The binder covered a helical face of the target, a CP12 domain-containing protein from Cyanophyceae. Much of this face is alanine, whose small methyl groups leave a low, nonpolar surface, with leucine, isoleucine and valine alongside and polar or charged residues around the edges. The binder was a 78-residue minibinder that presented its first two helices to this face.

Target sequence: MSTTLELINAQVDVVEEQMTALEAAILAAVNEARNTCKINGDASSSCAVAWDIVEELHAEKAHRQQNQKLKNNFEIYCDENPEADECRVYDV

Starting binder sequence: SRKALIKALAMFLMKIVKKVPDKEIRKELIKIFLDFLDQPDYSKEIVEEFLEKVEEKLKDHPNEDVDEFIAAFKIVMQ

Predicted complex (target, then binder):
């Protein structure tokens, strides 16, 4: 099976895929940060930078959940389930 | 799949950023990556635009690892 053609021909037009993409990037960045810190040491600048990248990505995910990103599906769900855990961010 | 592409580009980003001393440039590279993730599809042209933006931010910091990743990615995308 050719994964290259599937990458090019990805036809999923799902807003949920954008949040999944960010989550996949965060998981990949966490793995790379742990490897970097193991190889170069916890005190290395590359270790600190790797965790900064993870922090920035995680903050962006939290910010998007808090603001109005991907509201099509979350807005409908949160209108019907205002006390759901994933809807509490805006509840403050 | 898209997850494989995202993993490859995240690893690429991590390798670039550890070689960039300027924190503001590192933050700009992260923003370029986030804008890419928001694209509705990951066509060859969109991925190439992402790579061009990264190269432009790094013009003062040329790096063979960046060139190697771009070349390998272009082969995969054909």
């Amino acid at each position: 099976m050719s994964t290259t053609l599937e990458l090019i021909n990805a036809q999923v037009d799902v807003v949920e895929e954008q949040m999944t993409a960010l989550e996949a990037a965060i998981l990949a960045a966490v793995n790379e940060a742990r490897n970097t810190c193991k190889i170069n040491g916890d005190a290395s600048s590359s270790c600190a930078v790797a965790w900064d990248i993870v922090e920035e990505l995680h903050a962006e995910k939290a910010h998007r959940q808090q603001n109005q990103k991907l509201k099509n599906n979350f807005e409908i769900y949160c209108d019907e389930n205002p006390e759901a855990d994933e809807c509490r961010v805006y509840d403050v | 799949s898209r997850k494989a592409l995202i993993k490859a580009l995240a690893m690429f980003l991590m390798k670039i950023v550890k070689k960039v001393p300027d924190k503001e440039i590192r933050k700009e590279l992260i923003k370029i990556f986030l804008d890419f993730l928001d694209q509705p599809d990951y066509s060859k042209e969109i991925v190439e635009e992402f790579l061009e933006k990264v190269e432009e931010k790094l013009k003062d910091h040329p790096n063979e690892d960046v060139d190697e990743f771009i070349a390998a990615f272009k082969i995969v995308m054909q």

The structures and outcomes described here were all computed, by predicting each complex and scoring its interface, and none was measured. Every mutation was in the binder, and each mutant was compared with the parent, the best design up to that point.

The first mutant, Leu13→Tyr, changed a residue in helix 1 that had no consistent contact with the target. Predicted affinity stayed about level, and the parent was kept. The tyrosine did not engage the target either, and although some nearby contacts were rearranged, the larger ring apparently had little to add from this position.

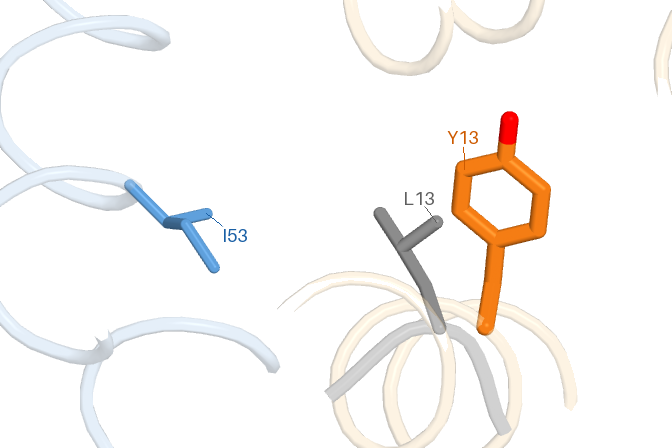
Leu13→Tyr near the target's Ile53, with the old side chain in gray, the new one in orange and target residues in blue. In every panel, a dashed line is a polar contact in that particular model; a bond that most other predictions lack is treated as absent in the text.

Met14→Glu came together with Val76→Ser. Met14, in helix 1, reached across the target's Ala29, Glu32, Ala33, Ala50 and Ile53, while Val76, in helix 4, lay outside the interface. The pair was predicted to weaken binding and was dropped. The mutant could not be placed on the target with confidence. A carboxylate would be poorly suited to that largely nonpolar patch, but the serine might also have disturbed the binder's fold, and this mutant could not separate the two effects.

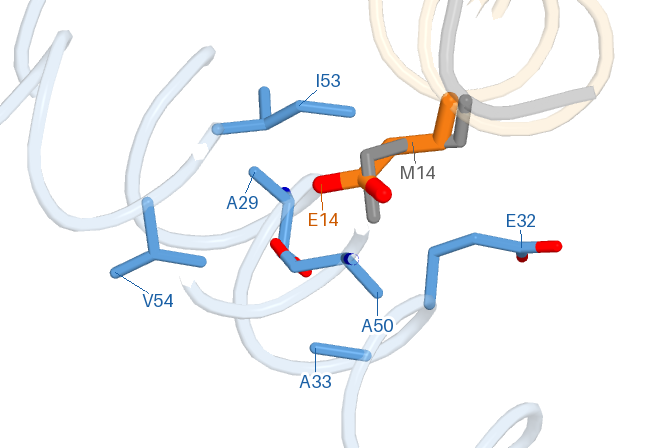
Met14→Glu with the target's Ala29, Glu32, Ala33, Ala50, Ile53 and Val54.

Ile6→Val removed one carbon from a helix 1 side chain that rested on the target's Ala21, Ala24 and Ala25. The score hardly distinguished mutant from parent, so isoleucine stayed. Valine still reached Ala21 and Ala25, and the binder's Lys7 picked up Ala24. A slightly smaller branched hydrophobe seemed able to do much the same job.

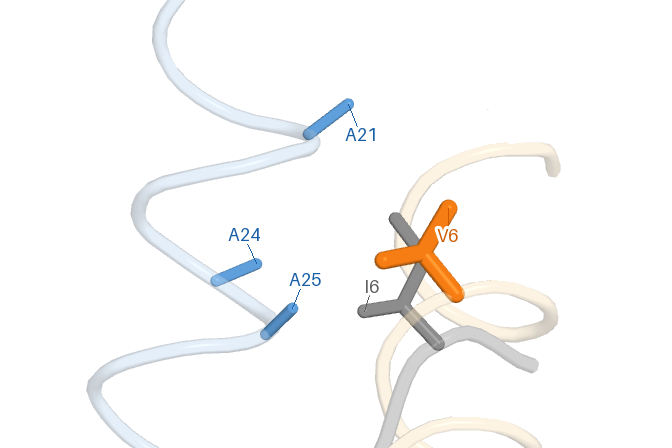
Ile6→Val with the target's Ala21, Ala24 and Ala25.

Tyr42→Gln altered a loop residue that only grazed the target's Ala21. This mutation was expected to hurt, and it was not retained. The prediction gave no reliable docking of the mutant. So faint a contact does not explain the loss, though the ring may have supported the binder's own structure near the interface.

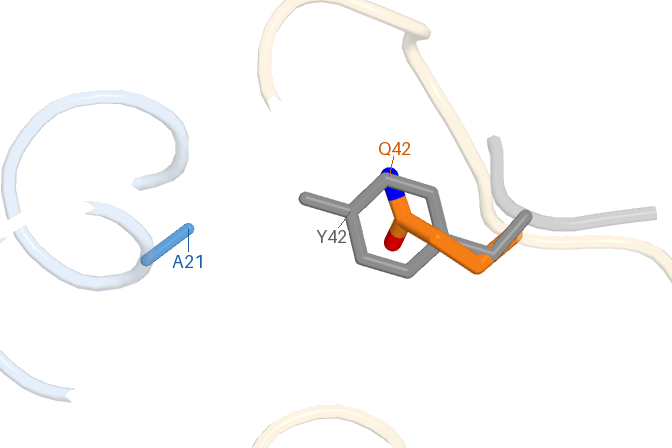
Tyr42→Gln beside the target's Ala21.

Met11→Thr and Lys15→Arg were introduced together in helix 1. Met11 had brushed the target's Glu32, and Lys15 had made no lasting contact. Predicted affinity rose, and the double mutant became the parent. Arg15 lay against Glu32 and formed a salt bridge with it, while Thr11 lightly touched the target's Ala28 and Glu32. The binder's Lys7 also settled onto Ala28, and its Leu34 lost touch with the target's Leu57. Arginine's broad guanidinium group pairs well with a carboxylate, making the bridge a plausible source of the gain, but neither mutation was tested alone.

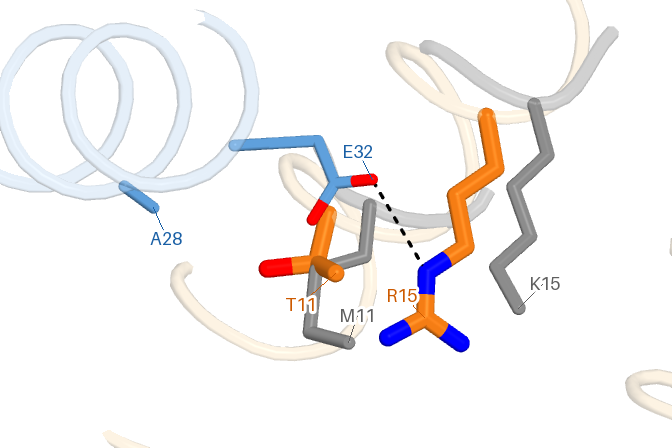
Met11→Thr and Lys15→Arg with the target's Ala28 and Glu32.

Met14→Lys replaced the methionine spanning the target's Ala29, Glu32, Ala33, Ala50 and Ile53, with no accompanying mutation. It was expected to reduce affinity sharply and was discarded. No trustworthy arrangement of the complex emerged. Lysine is about as long and flexible as methionine, but its charged tip is costly to take out of water. Together with the glutamate mutant, this suggested that the patch accepted neither sign of charge.

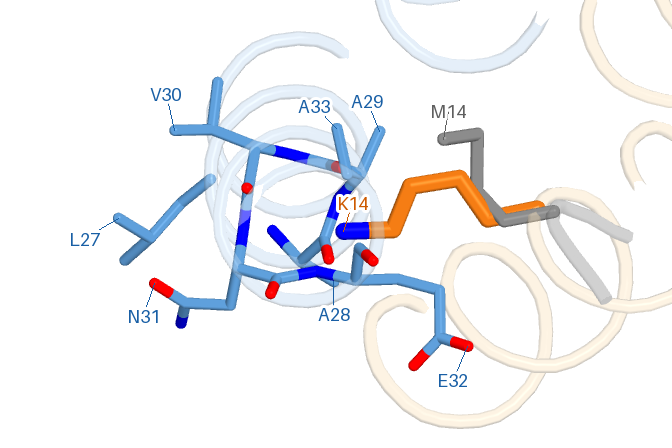
Met14→Lys, laid onto the parent's pose, with the target's Leu27 through Ala33.

Val17→Ala trimmed a helix 1 residue that sat against the target's Ile53. The mutant was superior by the score and took over as parent. Alanine made only light contact with the target's Val49 and Ile53, so added contact was not an evident cause. Alanine favors a helix more than the β-branched valine does, and its smaller size may have let the neighboring side chains seat more comfortably.

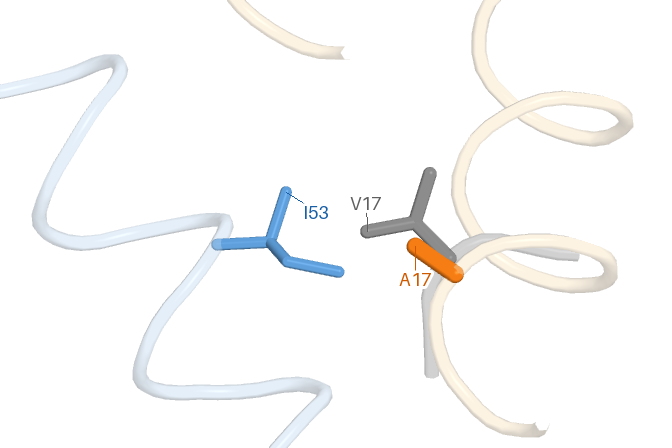
Val17→Ala next to the target's Ile53.

In helix 2, Ile30→Arg changed a residue that leaned on the target's Ile53 and Glu56. Predicted affinity fell steeply, and the parent stood. Arginine kept contact with Glu56 but lost Ile53. The likely cost was the exchange of a snug hydrophobic contact for a long, charged side chain that needed to stay solvated.

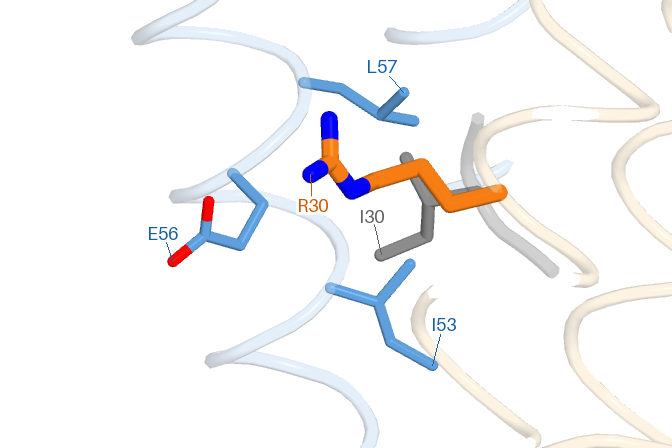
Ile30→Arg with the target's Ile53, Glu56 and Leu57.

Arg2→Lys, near the start of helix 1, involved a residue that formed a salt bridge with the target's Glu17. It was predicted to leave binding essentially unchanged and was not carried forward. Lysine made the same bridge, suggesting that either positive side chain would serve at this edge of the site.

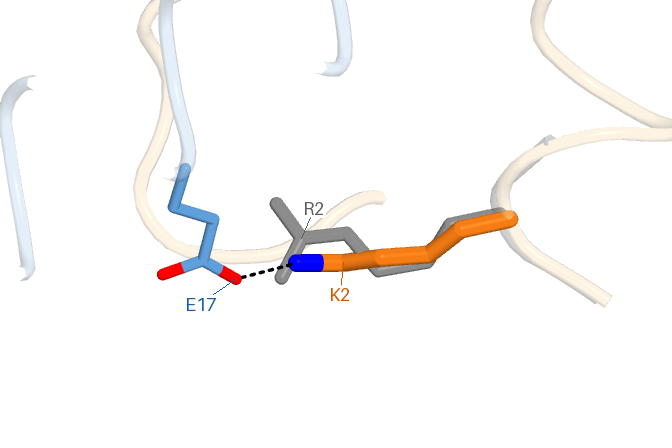
Arg2→Lys with the target's Glu17.

Ile30→Lys returned to the isoleucine lying against the target's Ile53 and Glu56. This mutant was inferior by the score, and Ile30 remained. Lysine formed a salt bridge with Glu56 but, like arginine, gave up Ile53. The ion pair may explain why the loss was milder than with arginine, yet it apparently could not make up for the nonpolar contact.

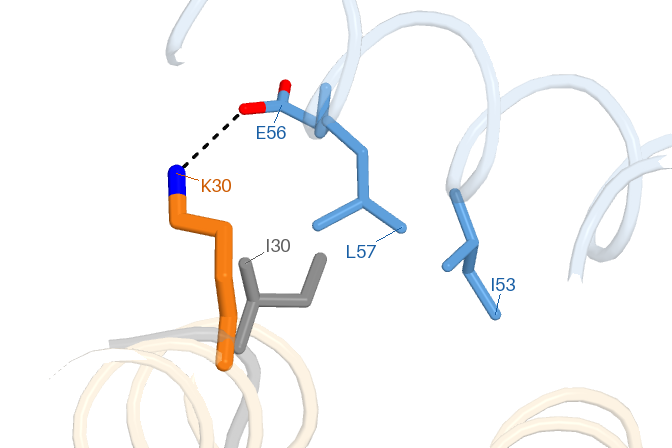
Ile30→Lys with the target's Ile53, Glu56 and Leu57.

Lys18→Gln changed a helix 1 residue that, in this parent, formed a salt bridge with the target's Glu32, hydrogen-bonded to its Thr36, and touched both Thr36 and Ser46. The mutation was expected to enhance affinity and was adopted into the parent. Glutamine gave up the bridge but kept the hydrogen bond and the contacts with Thr36 and Ser46. With the binder's Arg15 already paired to Glu32, a second positive charge may have added little, and a neutral amide would be cheaper to partly bury against two hydroxyl-bearing residues.

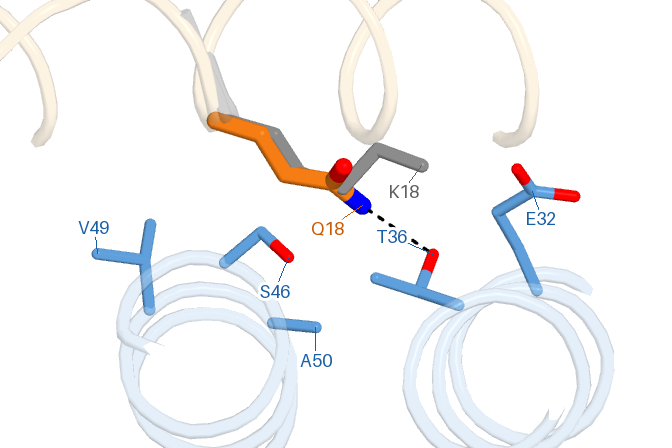
Lys18→Gln with the target's Glu32, Thr36, Ser46, Val49 and Ala50.

Lys7→Ala shortened a helix 1 side chain that lay over the target's Ala28. Predicted affinity scarcely moved, and lysine was kept. Alanine only skimmed Ala28, so the fuller contact made by lysine was probably worth little.

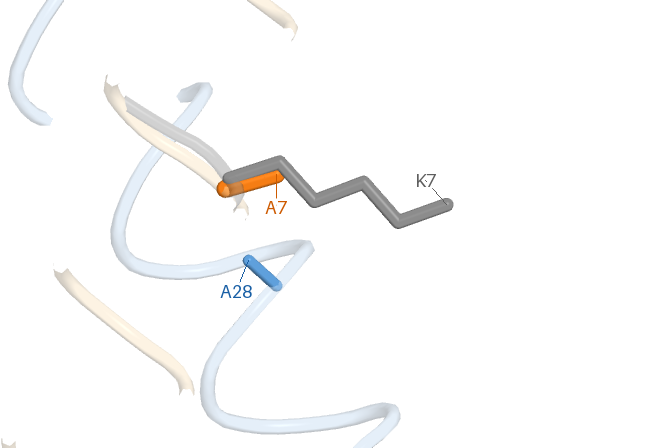
Lys7→Ala beside the target's Ala28.

His61→Ile fell in a loop, at a residue with no persistent target contact. It was predicted to weaken binding greatly and was set aside. Isoleucine did not reach the target either, but the interface shifted. The binder's Ile6 lost the target's Ala24 and Ala25, and Lys7 lost Ala28, while helix 2 gained contacts with the target's Leu22, Glu56 and Leu57. These shifts alone did not account for so large a loss, and an indirect effect through the binder's fold was possible.

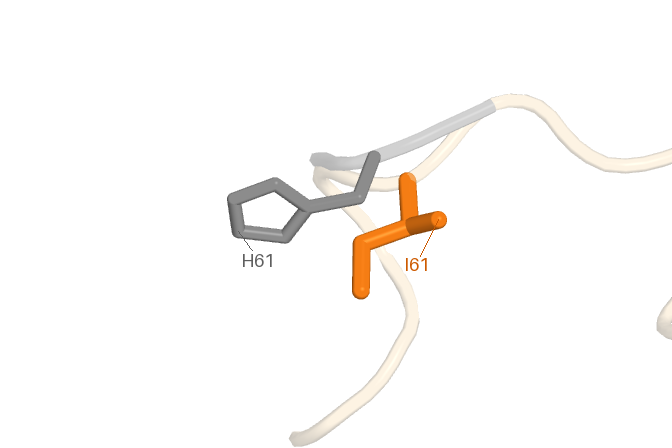
His61→Ile, with no target residue close enough to be drawn.

Ile6→Phe was paired with Arg26→His. Ile6 covered the target's Ala21, Ala24 and Ala25, and Arg26, in helix 2, lay against its Val49. The combination was expected to hurt badly and went no further. Histidine still contacted Val49, but phenylalanine retained only Ala21. The binder's Arg2 and Lys3 made new contacts nearby, and its Asp38 no longer rested against the target's Gln18. A rigid ring may have been too bulky for the shallow alanine patch, although the histidine could have contributed to the loss as well.

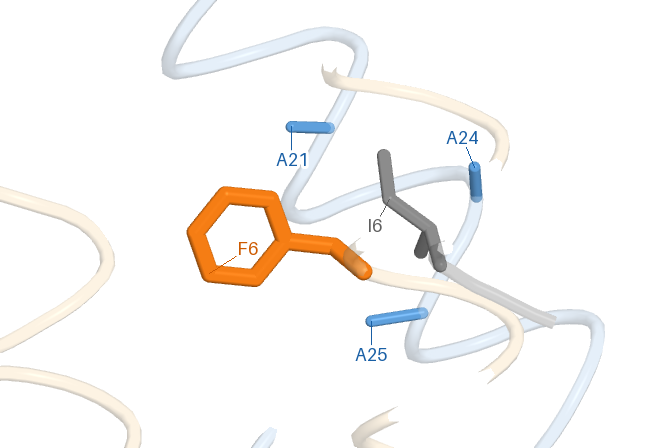
Ile6→Phe with the target's Ala21, Ala24 and Ala25.

Asp60→Asn removed a charge from a loop residue that stood clear of the target. It was expected neither to help nor to hurt appreciably, and the parent was unchanged. Asparagine also made no regular contact, as one might anticipate for a replacement of nearly the same shape away from the interface.

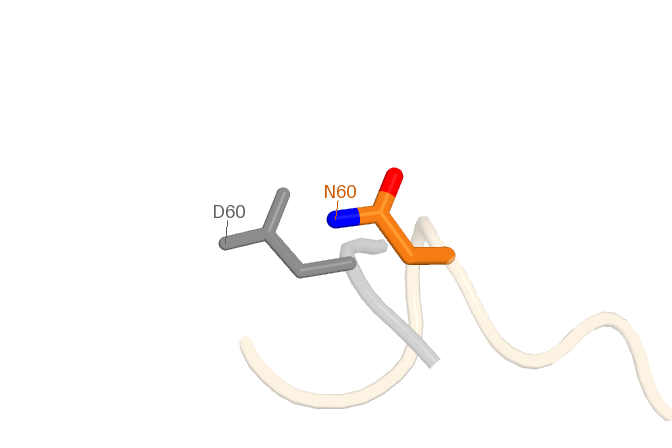
Asp60→Asn, with no target residue near enough to appear.

Ala10→Tyr enlarged a helix 1 residue that met the target's Ala25. Predicted affinity fell, so alanine was retained. The tyrosine reached the target's Ala28, Ala29, Glu32 and Ile53, and the binder's Thr11 gained a hydrogen bond to Glu32. However, the binder's Met14 lost its hold on Ala29, Ala33 and Ile53. The ring appeared to compete for the methionine's space, gaining its contacts at the expense of a better-fitting neighbor.

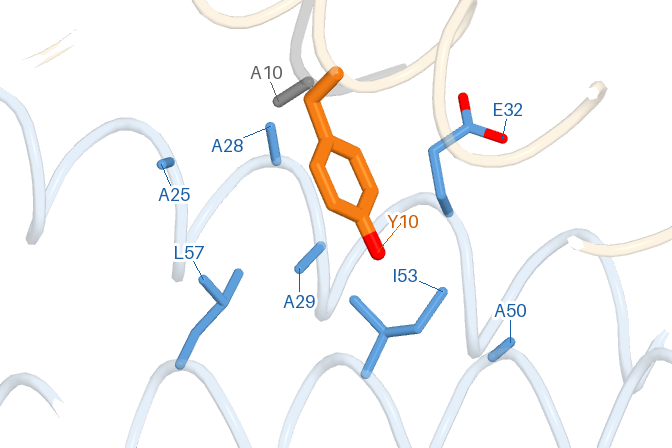
Ala10→Tyr with the target's Ala25, Ala28, Ala29, Glu32, Ala50, Ile53 and Leu57.

Asp38→Phe replaced a helix 2 residue that formed a salt bridge with the target's Arg64 and sat against the target's Gln18, to which it also made a backbone hydrogen bond. The mutation was expected to reduce affinity and was not kept. Phenylalanine contacted the target's Gln18, Leu22 and Arg64, but both the bridge and the hydrogen bond disappeared. At this polar rim, extra nonpolar contact seemed a poor trade for those specific interactions.

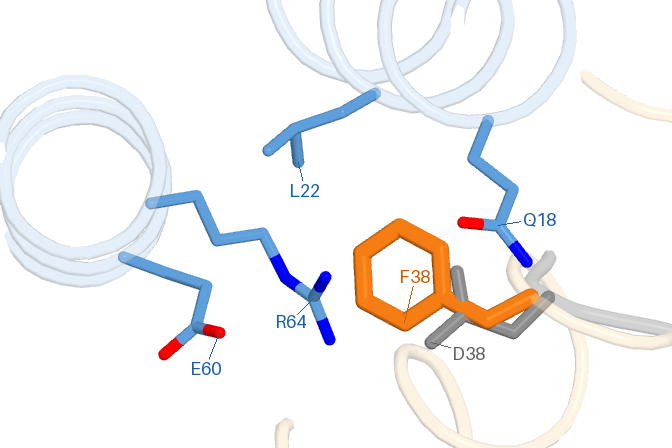
Asp38→Phe with the target's Gln18, Leu22, Glu60 and Arg64.

Ile6→Ser put a small polar residue where isoleucine had covered the target's Ala21, Ala24 and Ala25. The mutant was far inferior by the score, and the parent held. Serine touched only Ala21, and new contacts from the binder's Lys3 and Lys7 to the target's Ala24, and from Lys3 to its Thr20, did not compensate. Since valine had been tolerated, this position probably needed a moderate amount of hydrophobic bulk to cover the alanines.

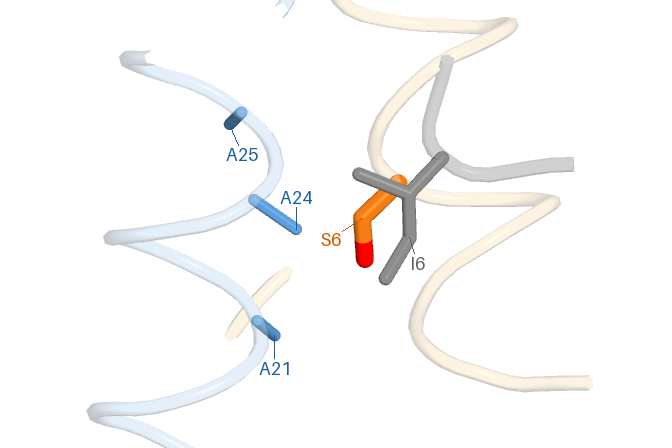
Ile6→Ser with the target's Ala21, Ala24 and Ala25.

The best design overall carried Met11→Thr, Lys15→Arg, Val17→Ala and Lys18→Gln, all in helix 1. It was predicted to bind far more strongly than the starting design, and its interface was modelled with confidence.

Final binder sequence: SRKALIKALATFLMRIAQKVPDKEIRKELIKIFLDFLDQPDYSKEIVEEFLEKVEEKLKDHPNEDVDEFIAAFKIVMQ

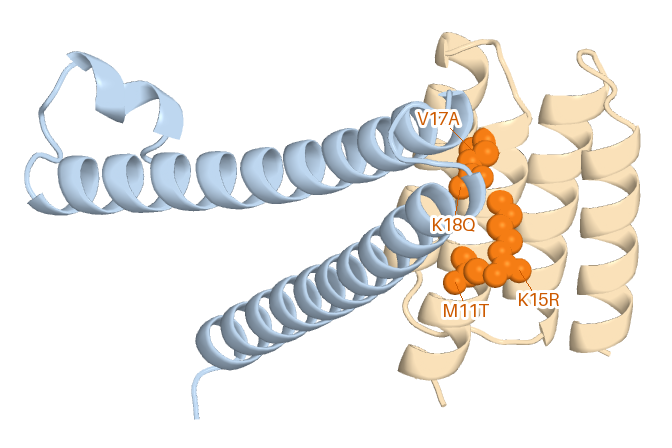
The whole final complex, with the target in pale blue, the binder in pale orange and the side chains that differ from the start as orange spheres.

Against this target, the predictions favored a nonpolar center built from side chains of well-matched size. That meant binder Met14 across the target's Ala29, Ala33, Ala50 and Ile53, binder Ile30 on the target's Ile53, and isoleucine or valine at binder position 6 over the patch around the target's Ala21 and Ala25. Small residues suited binder positions 10 and 17, with alanine preferred to tyrosine at the former and to valine at the latter. The binder's Phe33, Leu34 and Leu37 added contacts with the target's Ala25, Glu60, Ala21 and Leu22, but were never varied.

Around that center, the favored design matched polar partners individually. Binder Asp38 paired with the target's Arg64, and a neutral glutamine at binder position 18 bonded to the target's Thr36. Binder Arg15, which was introduced only together with Thr11, bridged to the target's Glu32. The predictions argued against charge at binder positions 14 and 30, even with a target glutamate within reach, and against serine at 6 or an aromatic ring at 10 or 38. A ring at 6 was also suspect, though it was not tested alone. They also favored keeping the binder's loop residues Tyr42 and His61, whose replacement lowered predicted affinity although they made little or no contact with the target.